# Refining a helical minibinder against a Burkholderiaceae protein

An exposed phenylalanine stands out on the strands of this binding site, sharing the surface with a tyrosine and a scattering of lysines and arginines. It belongs to a carboxypeptidase regulatory-like domain-containing protein from Burkholderiaceae, the target of an 88-residue minibinder. Every structure and binding outcome here came from prediction, with nothing measured.

The target sequence, possibly a single domain: MKQGMVRWAACATLVLASGAQIAWAEPAALPQVHHSGAVSYLSGGVGSDESSAIKAVTPDYPLALEFYGKRKSGNVYLADVPVTITSNHGTAVLDATSQGPFMLVKLPPGNYTVTARHDGKKLSRNVSISKAGHARAAFFW

The starting binder: SKEELKIIIEVTIGLLRMLLKSDVSFDELKKMFNEIVDVLKELVEKYKELYEIAVIYQRMVEEARNKDEAKNSIRNFIQVLEEELEEL

Here is the predicted structure of the unmutated complex.
Amino acid sequence: MKQGMVRWAACATLVLASGAQIAWAEPAALPQVHHSGAVSYLSGGVGSDESSAIKAVTPDYPLALEFYGKRKSGNVYLADVPVTITSNHGTAVLDATSQGPFMLVKLPPGNYTVTARHDGKKLSRNVSISKAGHARAAFFW
Amino acid sequence: SKEELKIIIEVTIGLLRMLLKSDVSFDELKKMFNEIVDVLKELVEKYKELYEIAVIYQRMVEEARNKDEAKNSIRNFIQVLEEELEEL
Repeated sequence: MKQGMVRWAACATLVLASGAQIAWAEPAALPQVHHSGAVSYLSGGVGSDESSAIKAVTPDYPLALEFYGKRKSGNVYLADVPVTITSNHGTAVLDATSQGPFMLVKLPPGNYTVTARHDGKKLSRNVSISKAGHARAAFFW
Repeated sequence: SKEELKIIIEVTIGLLRMLLKSDVSFDELKKMFNEIVDVLKELVEKYKELYEIAVIYQRMVEEARNKDEAKNSIRNFIQVLEEELEEL
């Protein structure tokens, strides 16, 4: 009768589930690393896969930046934020535009000023990167 | 009210500055920071944007691996709170 068709469907389901799990085990997509002079950085976080990949490597970067717009309903993520980083001696060490709400920057130990702009408003953060260090800063417009 | 919010932010900044000057262990720093921020979050619950800023910095300090990383995040939280105060 029709009992043999039910058994075939169950076997096919198990094989497909196994294959799908293997396909989803591939590494998450990390944004391309860029260079501004001797300074390497990456930026992104558009989409859940990219955001997850950035969060996984954030502790390995000396500096992590986040960009938000303020709204009554809560803060929203921003992209295309121009960023300048200057050393405590006034020398510009990075000039880049974010490609999402997150930016990770490799900088040597030291004191820096991070300046970011959105909608004509400039915000600055003083950051200190220690020898073993990881510094974090966020901007809200 | 706007005046109440200014006082809340000013007191919070003062407490965080005192915490930064303290000579406490990394674990004590995180505990005291969380106590300050938990009170702030209760007081600003209806101000969604400021509440979420507090949540973001609470996460940053929780994820800190040592005292220097935590202090850096606390200093940057003070800078953000000072900007919020100026806008009121």

Binder helix 3 laid Ile53, Ile56 and Tyr57 against that phenylalanine, Phe140. Helix 4 added Val80 and paired its glutamates with the target's Lys70, Lys121 and Arg125. A script chose the substitutions, and each variant was compared with the parent, the best design so far. Only a variant that came out ahead passed its substitutions on.

## Glu69 to Phe

Changing binder Glu69 to Phe put the variant far behind in the prediction. The glutamate, on helix 4, had rested against target His134, and the ring spread further along that loop to Ala132 and Gly133. Elsewhere, binder Arg65 met target Pro59, while binder Glu49 lost its backbone hydrogen bond to target Asn75. Accommodating a bulky ring at the loop may have shifted the binder.

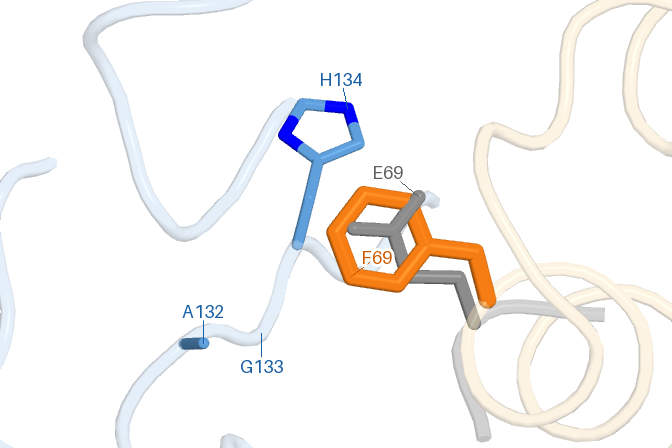
Glu69 to Phe beside target Ala132, Gly133 and His134, with the old side chain gray, the new one orange and target residues blue. Each close-up shows one of several predicted models, with close polar atoms joined by dashes; the text follows the consensus of the predictions, so the two can differ.

## Glu52 to Lys

With Glu52 changed to Lys on helix 3, the binder scored below the parent. The glutamate had lain against target Gly74 and hydrogen-bonded to the backbone of Asn75, whereas lysine only grazed them. Binder Lys48 also left target Ser73, and Glu49 lost its bond to target Asn75. Unlike a carboxylate, lysine's charged tip cannot accept a hydrogen bond, which probably loosened this stretch.

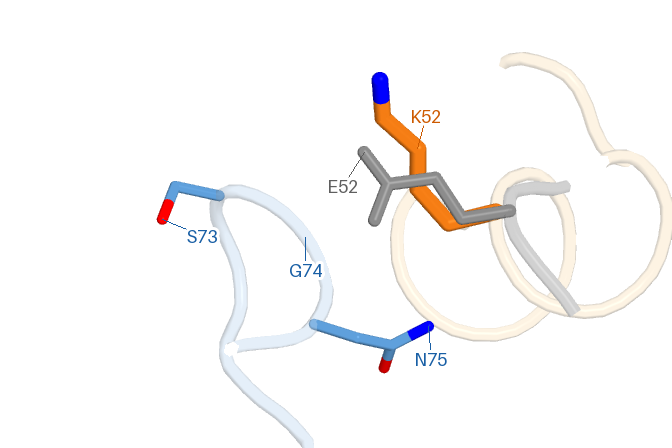
Glu52 to Lys near target Ser73, Gly74 and Asn75.

## Ile53 to Phe and Val80 to Gln

The modelled interface deteriorated when binder Ile53 became Phe and Val80 became Gln. Both positions stayed on target Phe140, with the new ring also reaching target Lys70 and the glutamine hydrogen-bonding to target Arg125. However, binder Glu49 and Gln79 lost their bonds to target Asn75 and Asn126, respectively. Crowding around Phe140 is a possible cause, though neither substitution could be blamed alone.

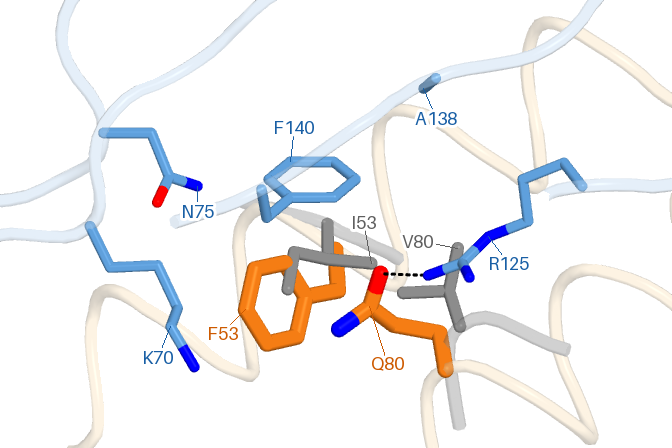
Ile53 to Phe and Val80 to Gln, with target Lys70, Arg125 and Phe140.

## Ile56 to Ala and Glu63 to Tyr

Together, Ile56 to Ala and Glu63 to Tyr on binder helix 3 were predicted to diminish binding sharply. Isoleucine had covered the target's Tyr68 and Phe140, but alanine hardly reached even Phe140. The new tyrosine gave up a salt bridge to target Arg136 and found no lasting partner. Lost hydrophobic packing, lost charge pairing or both could account for the drop.

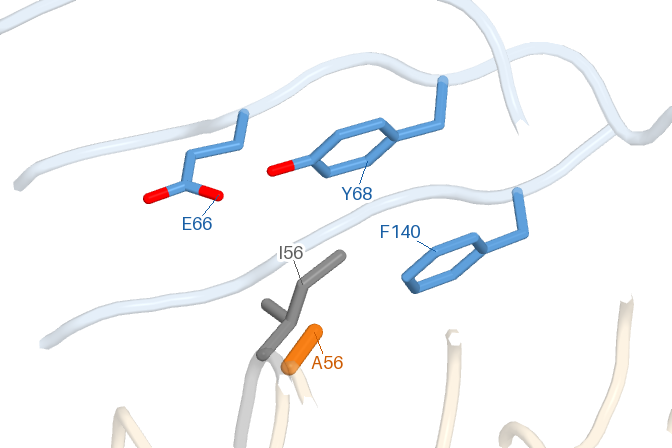
Ile56 to Ala facing target Glu66, Tyr68 and Phe140.

## Arg65 to Lys and Glu87 to Ile

A variant carrying Arg65 to Lys and Glu87 to Ile came out behind the parent. Position 65, in a binder loop, only skimmed the target with either side chain. On helix 4, Glu87 had formed salt bridges with target Lys70 and Lys121, and uncharged isoleucine kept just a faint touch on Lys70. That looked the likelier cause, although this pair alone could not establish it.

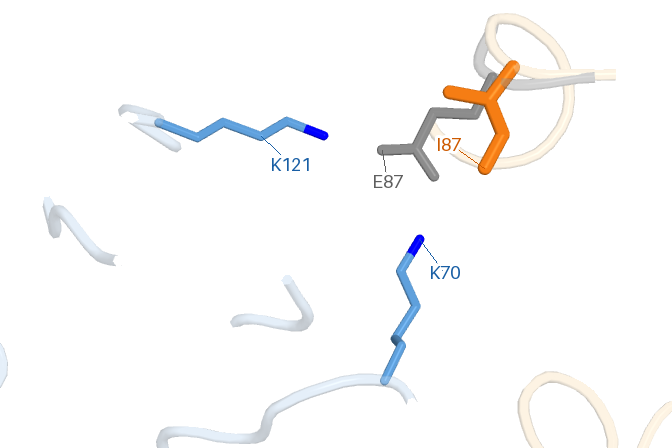
Glu87 to Ile with target Lys70 and Lys121.

## Glu83 to Asn

Replacing binder Glu83 with Asn left the prediction about level, so the parent stayed. The salt bridge from helix 4 to target Arg125 disappeared, and asparagine merely brushed that arginine and Leu123. The bridge seemed dispensable, at least with a small polar replacement.

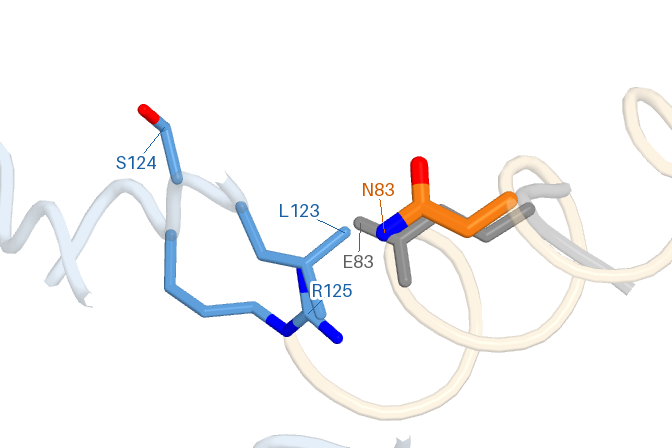
Glu83 to Asn beside target Leu123, Ser124 and Arg125.

## Glu49 to Lys and Glu69 to Met

The binder with Glu49 to Lys and Glu69 to Met scored far below the parent. The contacts did little to explain it: methionine still lay on target His134, and the lysine kept its contacts with target Lys70 and Asn75 while adding Arg71. Reversing a charge beside these basic residues may have brought repulsion, but the methionine could also have contributed.

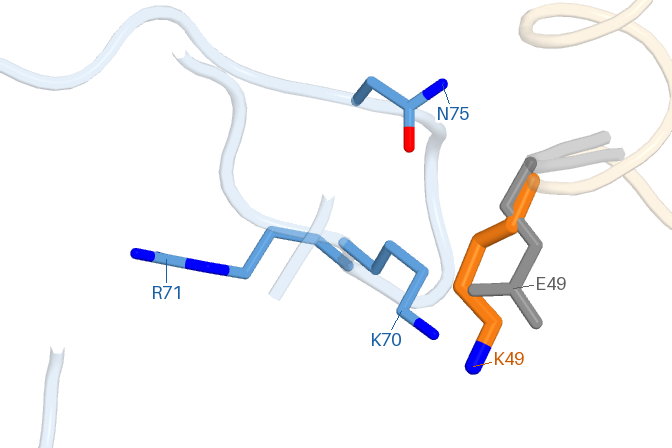
Glu49 to Lys among target Lys70, Arg71 and Asn75.

## Gln79 to Tyr

Gln79 to Tyr, on binder helix 4, was predicted to diminish binding. Both side chains leaned on target Arg125, but only glutamine hydrogen-bonded to the backbone of target Asn126. A flexible amide presumably met the strand's backbone more easily than a rigid ring could.

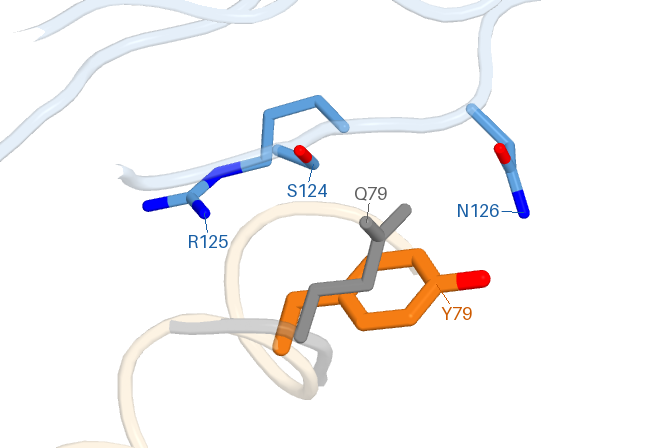
Gln79 to Tyr alongside target Ser124, Arg125 and Asn126.

## Arg65 to Lys

On its own, binder Arg65 to Lys scored about the same as the parent and was not kept. Arginine had glanced off target Pro59 and His134, and lysine off Pro59 alone. This pointed to Glu87 to Ile as the costly half of the earlier pair.

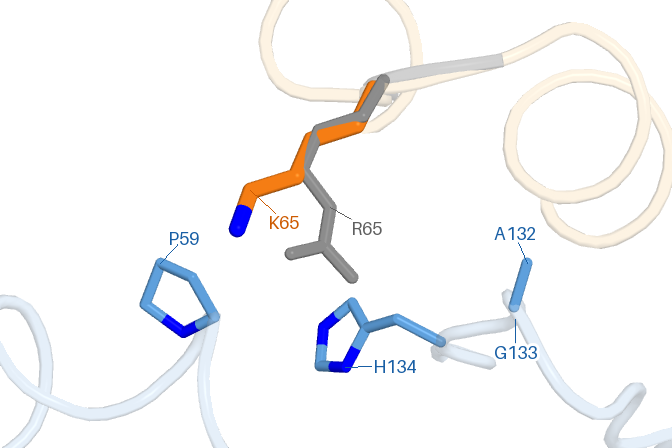
Arg65 to Lys with target Pro59, Ala132, Gly133 and His134.

## Ile78 to Val

Shortening binder Ile78 to Val made no appreciable difference to the prediction, and the parent was retained. Neither side chain made lasting contact with the target from this spot on helix 4, so there was probably little to lose.

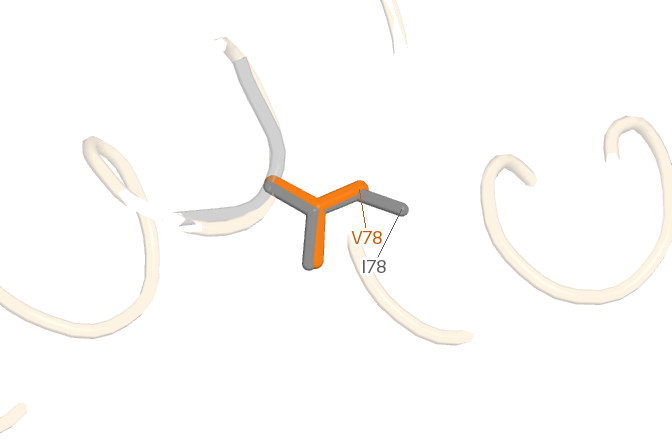
Ile78 to Val, with no target residue near enough to show.

## Glu52 to Leu and Ile56 to Val

Pairing Glu52 to Leu with Ile56 to Val left the binder behind in the prediction. Valine still reached target Tyr68 and Phe140. Leucine sat against target Gly74 and Asn75 but could not reproduce glutamate's hydrogen bond, and binder Glu49 lost its own bond to Asn75. The pattern resembled that of lysine at 52, though the smaller valine may have shared the cost.

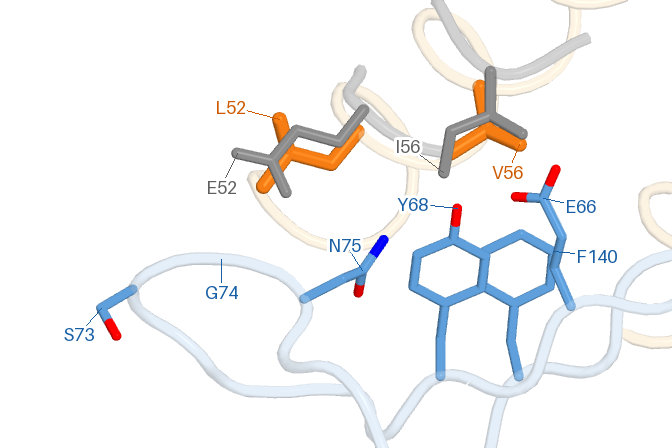
Glu52 to Leu and Ile56 to Val against target Tyr68, Gly74, Asn75 and Phe140.

## Glu83 to Leu and Glu84 to Phe

The modelled interface deteriorated severely with Glu83 to Leu and Glu84 to Phe. These binder glutamates had paired with target Arg125 and Lys70, respectively. The variant could not be placed reliably on the target, so its contacts were unknown. Greasy side chains plausibly made poor partners for so basic a patch.

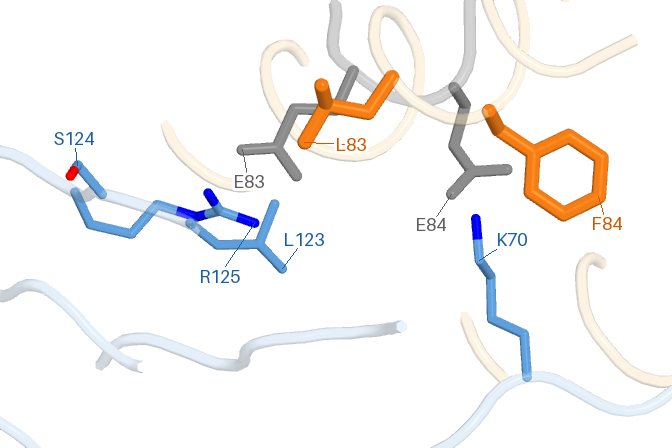
Glu83 to Leu and Glu84 to Phe, shown with target Lys70, Leu123 and Arg125.

## Ile53 to Glu

Binder Ile53 to Glu finished roughly even with the parent and was set aside. Glutamate touched target Phe140 as isoleucine had, perhaps through its methylene groups. This position evidently did not demand a fully hydrophobic residue, and the basic surroundings may have eased the new charge.

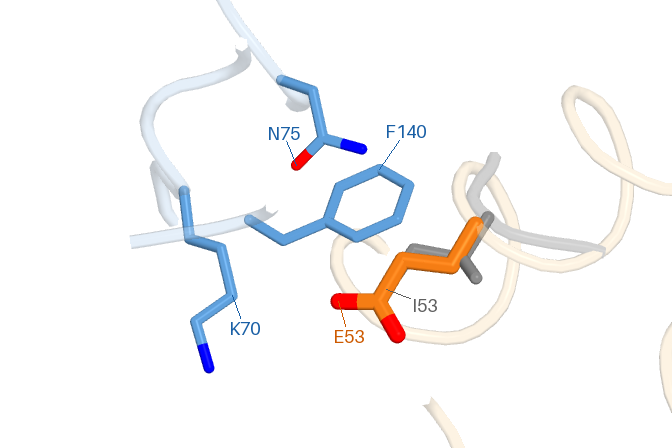
Ile53 to Glu near target Lys70, Asn75 and Phe140.

## Glu83 to Pro

Turning binder Glu83 to Pro was predicted to diminish binding greatly. The salt bridge to target Arg125 vanished, with no stable contact in its place. Since asparagine had shed that bridge harmlessly, the likelier problem was distortion of helix 4, as proline lacks the backbone NH on which helical hydrogen bonding relies.

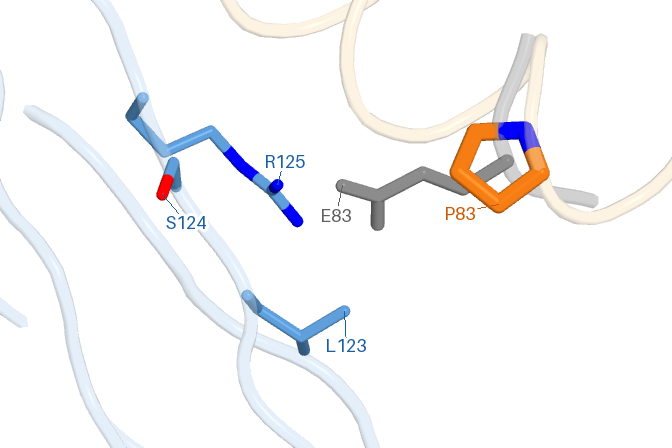
Glu83 to Pro opposite target Leu123, Ser124 and Arg125.

## Asn76 to His and Glu83 to Val

Asn76 to His with Glu83 to Val, both on binder helix 4, came out far behind. Histidine kept asparagine's bond to the backbone of target Arg136, added one to that of Asn126, and traded contact with target Ala137 for Val127. Valine lost the bridge to target Arg125 and held nothing else. Its poor helix propensity or histidine's extra bulk could have been responsible.

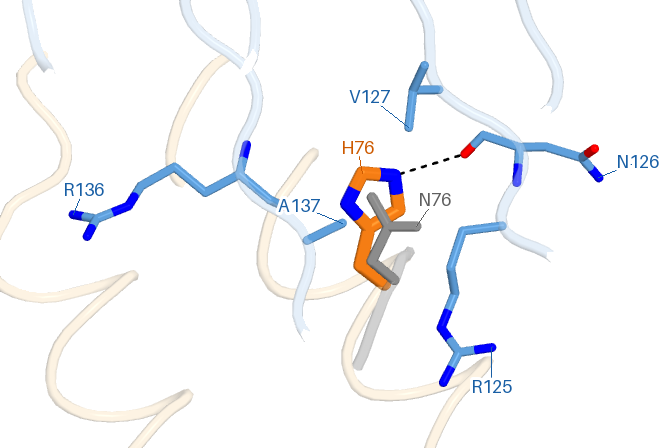
Asn76 to His amid target Asn126, Val127, Arg136 and Ala137.

## Glu69 to Asp

The modelled interface improved when binder Glu69 became Asp, and this variant became the parent. Where glutamate had simply rested on target His134, aspartate also hydrogen-bonded to its backbone, touched target Gly133 and bonded to target Ser130. Being a methylene shorter seems to have placed the carboxylate where the loop could donate hydrogen bonds to it, a fit unavailable to the phenylalanine and methionine side chains.

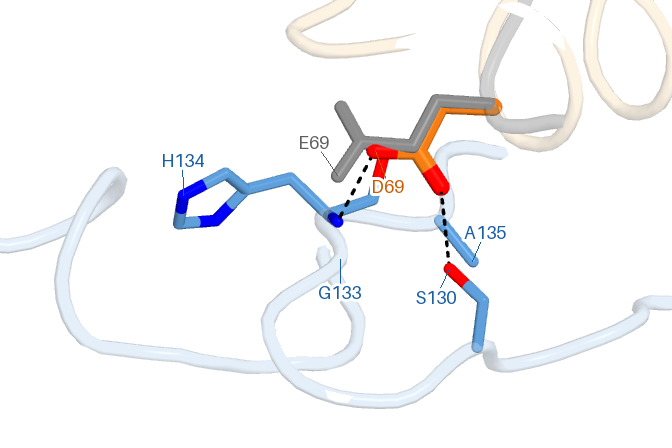
Glu69 to Asp by target Ser130, Gly133 and His134, with the old binder overlaid on the new pose.

## Lys41 to Arg and Glu49 to Met

Adding Lys41 to Arg and Glu49 to Met dropped the binder far below its new Asp69 parent. Position 41, on helix 2, had no persistent target contact in either form. Methionine stayed against target Lys70 but lost the backbone bond to target Asn75, and binder Lys48 slipped off target Ser73 and Gly74. Removing the acid at 49 had again accompanied a large setback, though again without being tested alone.

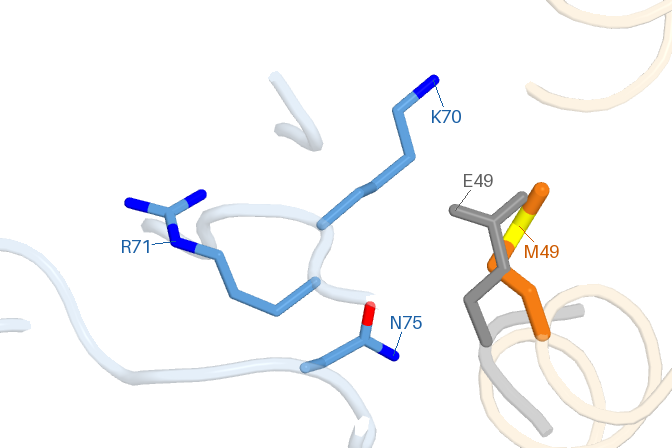
Glu49 to Met next to target Lys70, Arg71 and Asn75.

## Asn72 to Trp and Val80 to Gln

Asn72 to Trp and Val80 to Gln, on binder helix 4, were together predicted to boost binding, and both were kept. In the parent, Asn72 had hydrogen-bonded to the backbone of target Ser128 and Arg136; tryptophan instead laid its broad ring across target Asn126 and Ser128. Gln80 preserved valine's contact with target Phe140 and added a hydrogen bond to target Arg125.

The gains apparently outweighed the losses, which included the bond from binder Asp69 to target Ser130. Gln80 had earlier come out behind with a different partner and parent, so its value may depend on context, and neither substitution could take sole credit.

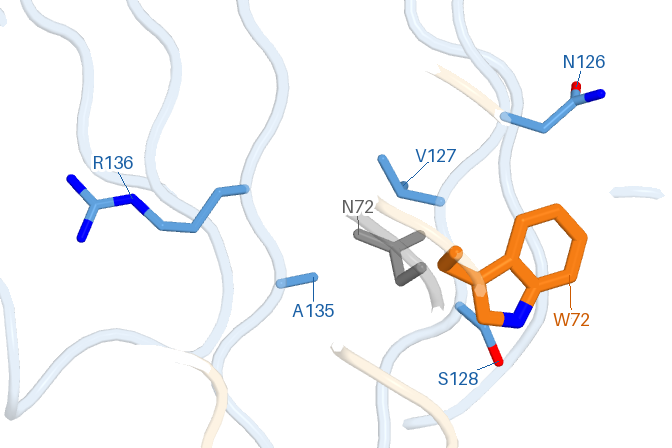
Asn72 to Trp beside target Asn126, Ser128 and Arg136.

## The resulting design

The best design combined Glu69 to Asp, Asn72 to Trp and Val80 to Gln. It scored far above the start, and its interface was predicted with confidence.

Its sequence: SKEELKIIIEVTIGLLRMLLKSDVSFDELKKMFNEIVDVLKELVEKYKELYEIAVIYQRMVEEARNKDDAKWSIRNFIQQLEEELEEL

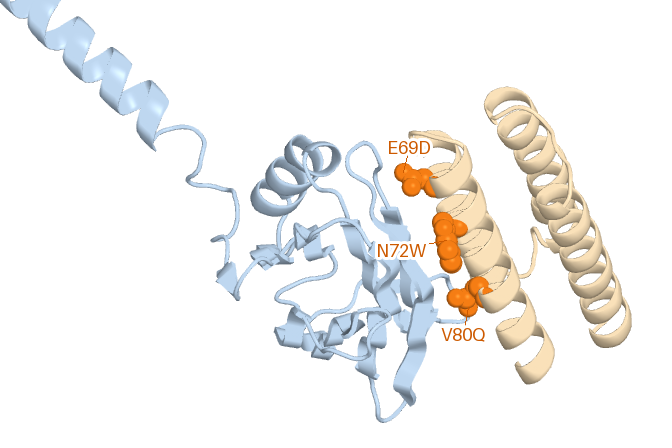
The final complex, with the target pale blue, the binder pale orange and the side chains that differ from the start as orange spheres.

## What this target wants

The predictions favored covering the target's Tyr68 and Phe140, using a sizeable aliphatic side chain at binder position 56, with 53, Tyr57 and 80 also on Phe140. Around that patch they favored acids: binder Glu49, Glu84 and Glu87 near target Lys70, Glu87 also reaching Lys121, and Glu63 opposite target Arg136. Most of that evidence came from paired substitutions. Binder position 53 tolerated glutamate, and 83 tolerated asparagine.

They also favored polar side chains that could reach the target's backbone, namely binder Glu52 at Asn75, Gln79 along the Ser124 to Asn126 strand and the short Asp69 at His134. A broad aromatic at binder position 72 and a glutamine at 80 did well as a pair.

The changes to avoid in the binder, on these predictions, were bulky rings at 69 or 79, lysine at 52 and proline at 83. Less certainly, so were giving up the acid at 49 and putting hydrophobic residues at 83, 84 or 87, where helix 4 faced the target's positive charges.